# Side-chain choices in a minibinder against a BIG2 domain-containing protein

The target, a BIG2 domain-containing protein from Lactobacillales (possibly one domain of it): MQRQAKIGSSGEVISPESVALNKTTLSLVVGSTETLVATILPANATNKNVTWSSSDSTIATVDTKGKVVAVKAGTTEITVNTVDGNKSAKCTLTVNEL

The starting minibinder, 85 residues long: SEARLRRNLQALADNAKSGKADIEANGDYFDDFLDHMENVLRIFRKKGLPSGDISDAVRQFKAAEAVDDYLAVAQKFIDILEAMA

The site lay along the target's strand residues Leu26 to Val29 and Gly31 to Thr35, together with Lys67, nearby loops and the end of the chain, Asn96 to Leu98. The binder faced it with two helices. On helix 1, Leu5, Asn8, Leu9 and Leu12 gathered around target Leu98, while Asn15 and Ser18 hydrogen-bonded to target Glu34. On helix 2, Asp35 and Asn39 met target Lys67 and Gly31, and Ile43, Phe44 and Lys47 also lay against target Leu98.

Every structure and outcome here was computed, and none came from a binding measurement. Each trial made one mutation in the baseline, meaning the best design up to that point, and was compared with it.

## Helix 2 at the end of the target chain

Trial 1 made Lys47Ser on helix 2. The binder's lysine had rested against target Leu98 and hydrogen-bonded to its backbone. The variant ranked lower, so the starting design remained the baseline. No reliable bound arrangement emerged, leaving no new contacts to inspect, but serine was probably too short to supply either the lysine's hydrocarbon stem or its far-reaching polar tip.

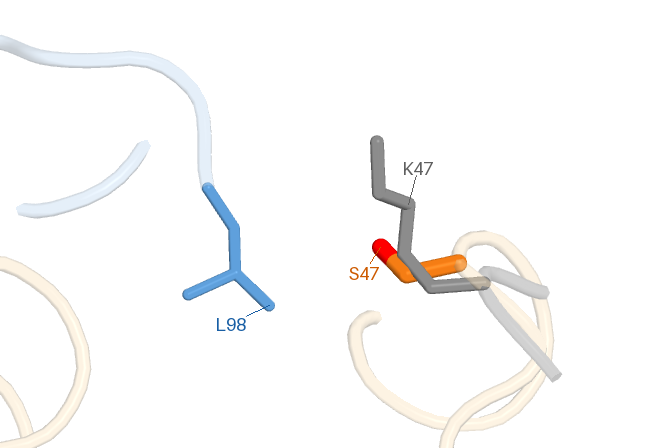
Lys47Ser beside target Leu98, with the old side chain in gray, the new one in orange and the target's residues in blue. In every panel, a dashed line is a polar contact in that particular model; a bond that most other predictions lack is treated as absent in the text.

Trial 2, Lys47Phe, exchanged the same lysine, with its packing and hydrogen bond at target Leu98, for an aromatic residue. This was predicted to impair binding and was dropped. The complex could not be modelled with confidence. Since both a small polar residue and a large hydrophobic one fell short, the position may have depended on lysine's combination of reach, flexibility and charge.

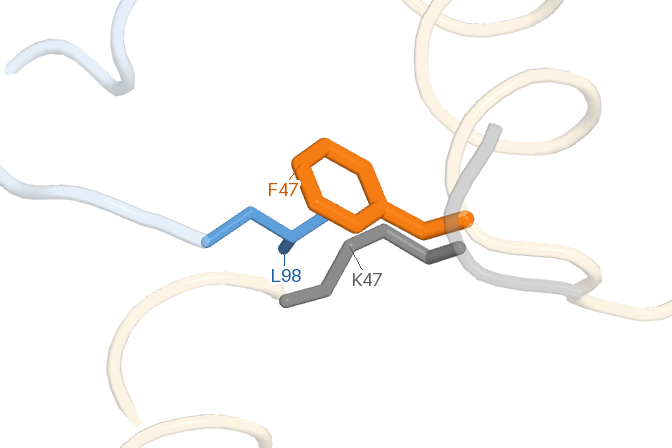
Lys47Phe on binder helix 2, shown with target Leu98.

## Around target Val29, Leu98 and Lys67

In trial 3, Asn8Met replaced a helix 1 residue that had touched target Val29 and Leu98 and formed a hydrogen bond with the backbone of target Glu97. The mutation was predicted to weaken binding, and Asn8 stayed. The variant's placement was uncertain, so any explanation rested on chemistry. Methionine could offer hydrophobic surface but no side-chain hydrogen-bond donor, and losing the link to the backbone was a plausible cost.

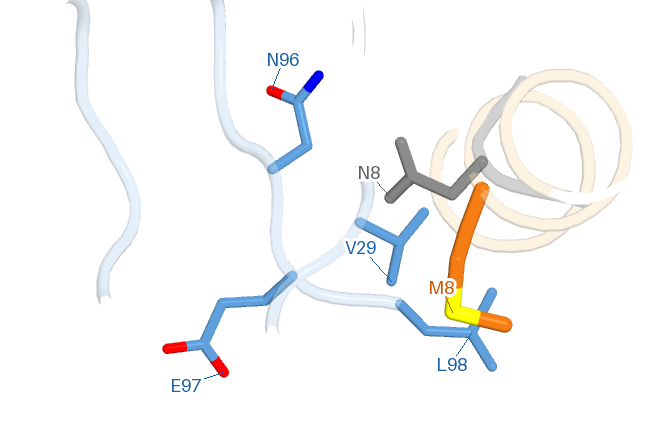
Asn8Met laid onto the baseline's pose, with target Val29, Asn96, Glu97 and Leu98.

Trial 4 tested Asp35Tyr on helix 2, where the aspartate had formed a salt bridge with target Lys67. It ranked below the baseline and was set aside. Although no trustworthy pose was available, a neutral tyrosine could not have preserved the charge pair, and its ring may also have been awkward to accommodate.

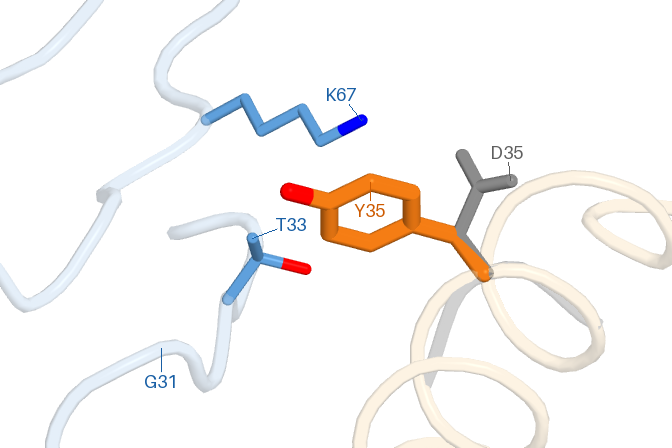
Asp35Tyr superimposed on the baseline's pose, near target Gly31, Thr33 and Lys67.

Leu5Ala, in trial 5, shortened a side chain near the start of helix 1 that had leaned on target Leu98. The change was predicted to diminish binding, so the leucine was retained. Where the variant would sit was unclear. A lone methyl group probably left target Leu98 less well covered than a longer side chain did.

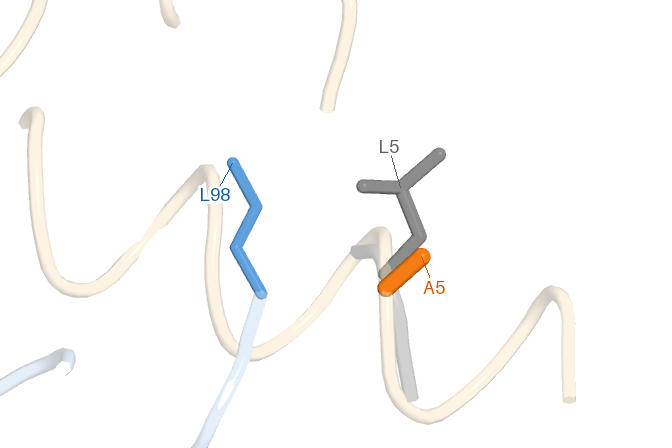
Leu5Ala on binder helix 1, next to target Leu98.

Trial 6 introduced Leu12Ile at a binder position that had contacted both Val29 and Leu98 of the target. The isomer ranked lower and was not carried forward. It too lacked a dependable pose. Size and hydrophobicity were unchanged, which pointed to shape: isoleucine, branched closer to the backbone, may have fitted this spot in the helix less comfortably.

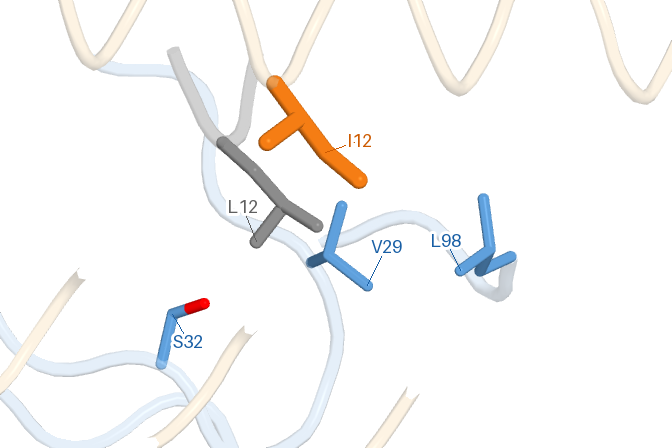
Leu12Ile with target Val29, Ser32 and Leu98.

## Helix 2 opposite target Gly31

Trial 7 made Asn39Gly on helix 2. The asparagine had sat against target Gly31 and hydrogen-bonded to its backbone. This mutation was predicted to strengthen binding greatly, and the variant became the baseline.

Gly39 itself only grazed target Gly31, but contacts appeared elsewhere. Binder Tyr29 packed against target Thr35, binder Asp32 hydrogen-bonded to that threonine, and binder His36 bonded to the backbone of target Thr33. In exchange, binder Leu12 lost touch with target Leu98, and binder Ser18 lost a hydrogen bond to target Lys23. One reading was that the asparagine's local interaction had held the helix in a less favorable position, and that removing it let the binder settle along the strand.

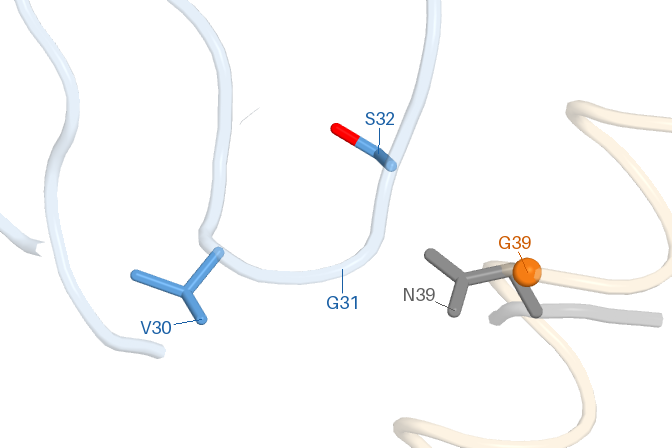
Asn39Gly opposite target Val30, Gly31 and Ser32.

## Helix 1 from target Leu98 to Ser27

Trial 8 placed Leu9Pro in the baseline that now carried Gly39. The leucine had been among the helix 1 side chains touching target Leu98. The variant ranked far lower and was discarded, with no convincing model of the complex. Proline, lacking a backbone amide hydrogen and constrained by its ring, probably distorted the stretch of helix that also presented binder Leu5, Asn8 and Leu12.

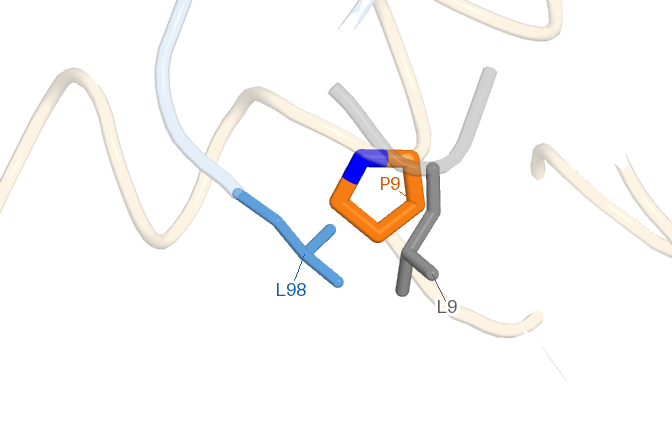
Leu9Pro in binder helix 1, beside target Leu98.

Trial 9, Leu9Ile, altered the same contact with target Leu98 by moving the side chain's branch point. Predicted binding was essentially unchanged, and Leu9 remained. The isoleucine made only marginal contact with target Leu98, while binder Ile43 picked up target Val29. Close packing from position 9 therefore seemed dispensable, supporting the idea that proline's main problem had been the backbone.

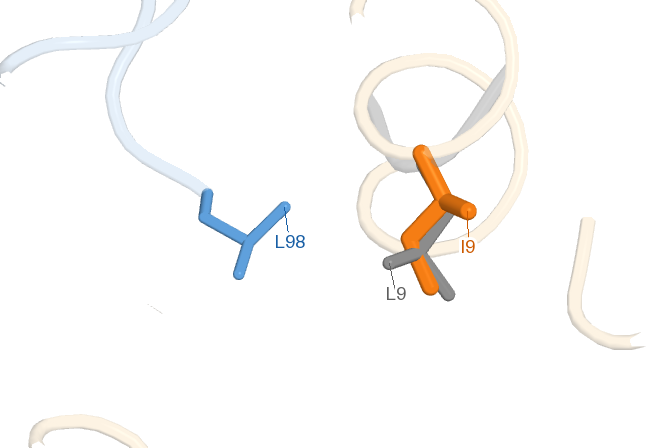
Leu9Ile shown with target Leu98.

In trial 10, Ala11Ile enlarged a helix 1 residue that had scarcely reached target Val29. It was predicted to improve binding and joined Gly39 in the baseline. Ile11 lay across target Ser27, Leu28 and Val29, and binder Asn8 gained a hydrogen bond to target Asn96. The larger hydrophobic side chain likely covered a piece of strand that alanine had left open.

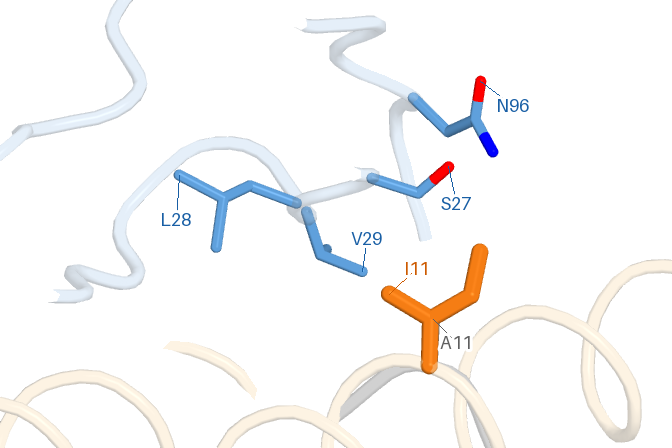
Ala11Ile with target Ser27, Leu28, Val29 and Asn96.

## Helix 1 near target Thr35

Trial 11 made Asp22Asn farther along helix 1, where the binder's aspartate had only brushed the target's Asn22, Thr35 and Val37. The variant ranked far higher, making it the baseline with Ile11 and Gly39 still in place.

The new asparagine hydrogen-bonded to the backbone of target Thr35. Binder Ser18 gained packing against target Glu34, and binder Asp32 took over from Asp35 in packing against target Lys67, though the Asp35 salt bridge persisted. Binder Tyr29 lost its contact with target Val37. The likely explanation was that an amide could donate a hydrogen bond to a backbone carbonyl, which a carboxylate of nearly the same shape could not. Removing the charge may also have made a close approach cheaper.

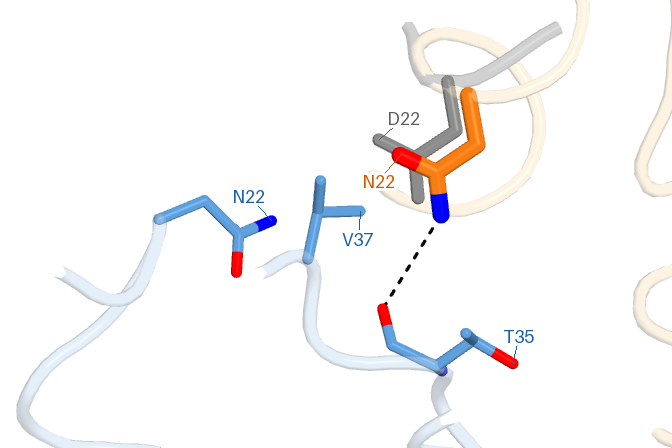
The binder's Asp22Asn mutation, with the target's Asn22, Thr35 and Val37.

## The Ser27 to Ser32 stretch and the target's tail

Trial 12 tested Asn8Ser. By then the binder's asparagine touched target Val29 and Leu98 and hydrogen-bonded to target Asn96 and the Glu97 backbone. The ranking hardly moved, and the baseline was kept.

Serine retained the Glu97 backbone bond and the Leu98 contact but not the others. Elsewhere, binder Tyr29 regained target Val37, and binder Asp32 shifted its packing from target Lys67 to Thr35. Alongside Asn8Met, this suggested that a small hydrogen-bonding residue suited position 8, although methionine had been tested in a different baseline.

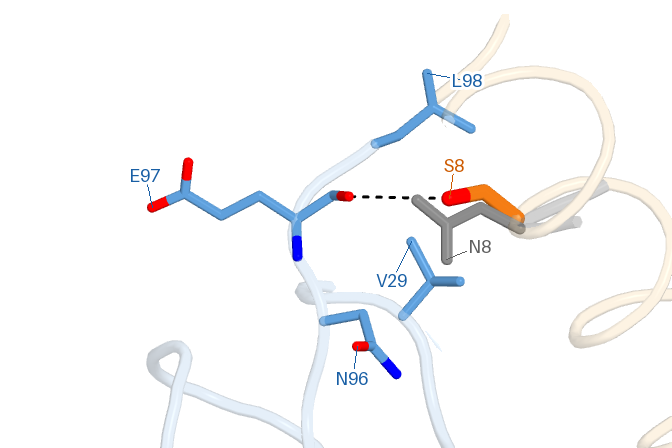
Asn8Ser among target Val29, Asn96, Glu97 and Leu98.

Gly39Phe, in trial 13, put a ring on helix 2 where glycine had made only glancing contact with target Gly31. The variant ranked about level with the baseline and was not adopted.

Phe39 rested on target Gly31 and Ser32. Binder Ile11 reached target Asn96, binder Tyr29 reached target Val37, and binder Asn22 hydrogen-bonded to the target's own Asn22. Meanwhile, binder Leu5 and Asn8 came away from target Leu98, and Asn8 lost its bond to target Asn96. These gains and losses may have cancelled. With so large a residue tolerated, bulk alone could not readily explain why asparagine had fared poorly here.

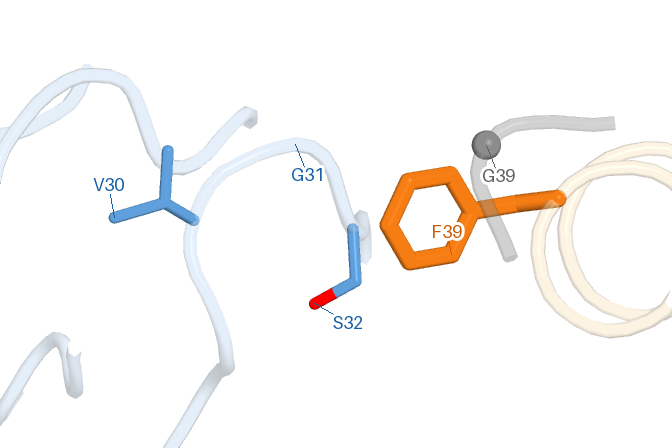
Gly39Phe facing target Val30, Gly31 and Ser32.

Trial 14, Ile11Val, trimmed one carbon from the binder side chain spanning target Ser27, Leu28 and Val29. It had no clear effect on predicted binding, so Ile11 stayed. Valine covered the same residues, though the hydrogen bond from binder Asn8 to target Asn96 disappeared. The earlier gain over alanine thus probably owed more to strand packing than to that bond.

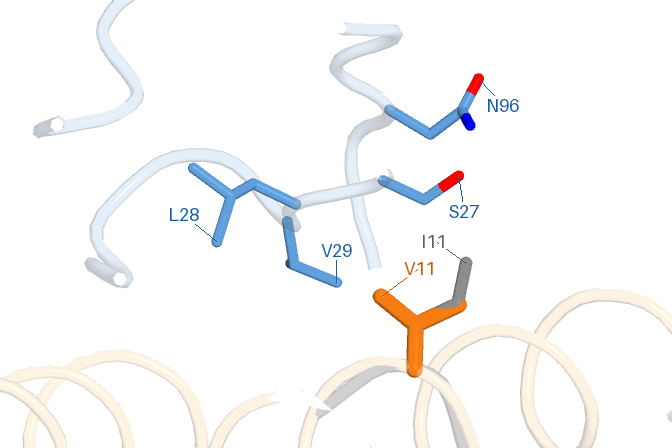
Ile11Val alongside target Ser27, Leu28, Val29 and Asn96.

In trial 15, Gly39Ala added a methyl group to the binder residue that just skimmed target Gly31. The two designs ranked about equally, and glycine was retained. Alanine lightly touched target Gly31 and Ser32, binder Tyr29 gained target Val37, and binder Asp32 lost its packing with target Lys67. Glycine, alanine and phenylalanine all lacked a polar side chain, so the benefit at position 39 seemed to come from removing the asparagine's amide more than from anything unique to glycine.

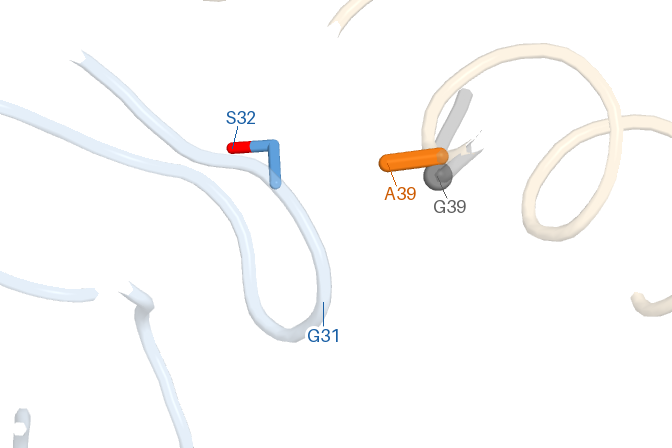
Gly39Ala near target Gly31 and Ser32.

Trial 16 made Leu5Glu, putting a charge where the binder's leucine had lain against target Leu98. Binding was predicted to stay much the same, and the baseline stood. Glutamate still packed against Leu98, presumably through its methylene groups, while binder Tyr29 and Asp32 added packing with target Val37 and Thr35, respectively. Given the result for alanine, reach may have mattered more here than hydrophobicity. Alternatively, the later baseline may simply have been more forgiving.

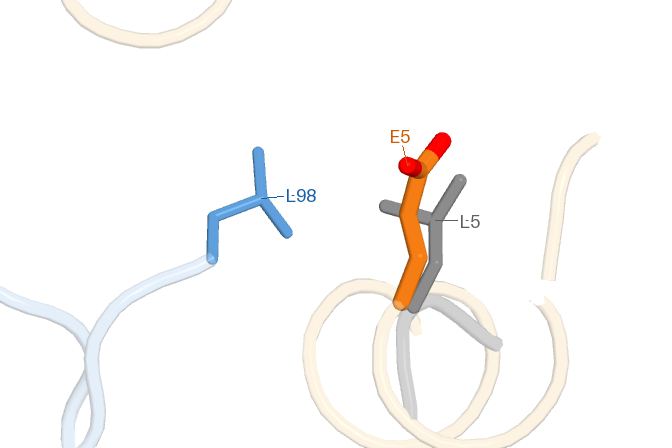
Leu5Glu next to target Leu98.

## The interface as a whole

The best design overall combined Ala11Ile, Asp22Asn and Asn39Gly. It ranked far higher than the start, and its interface was predicted with confidence.

Its sequence: SEARLRRNLQILADNAKSGKANIEANGDYFDDFLDHMEGVLRIFRKKGLPSGDISDAVRQFKAAEAVDDYLAVAQKFIDILEAMA

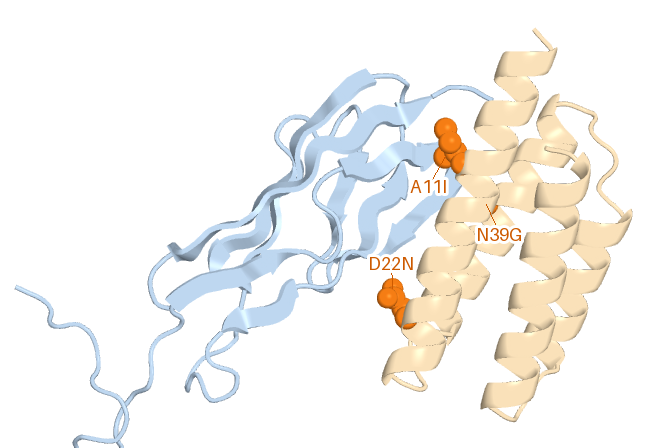
The whole final complex, with the target in pale blue, the binder in pale orange and the side chains that differ from the start as orange spheres.

Along the target's strands, the predictions favored a branched hydrophobic residue, isoleucine or valine, at binder position 11 to cover target Ser27 to Val29. They preferred a neutral amide at position 22 for the target's Thr35 backbone, and an acidic residue at position 35 opposite target Lys67. Position 39, facing target Gly31, accepted glycine, alanine or phenylalanine. Binder Asn15, Ser18, Asp32 and His36 supplied further modelled hydrogen bonds, but were never mutated.

Around target Val29 and Leu98, the predictions favored leucine at binder position 12, lysine at 47, a small hydrogen-bonding residue at 8, leucine or isoleucine at 9, and a side chain with some reach at 5. The clearest things to avoid were proline at 9, aspartate at 22 and asparagine at 39. Alanine at 5 or 11, methionine at 8, isoleucine at 12, tyrosine at 35, and serine or phenylalanine at 47 were also disfavored, although all of these except alanine at 11 were judged only in the starting design.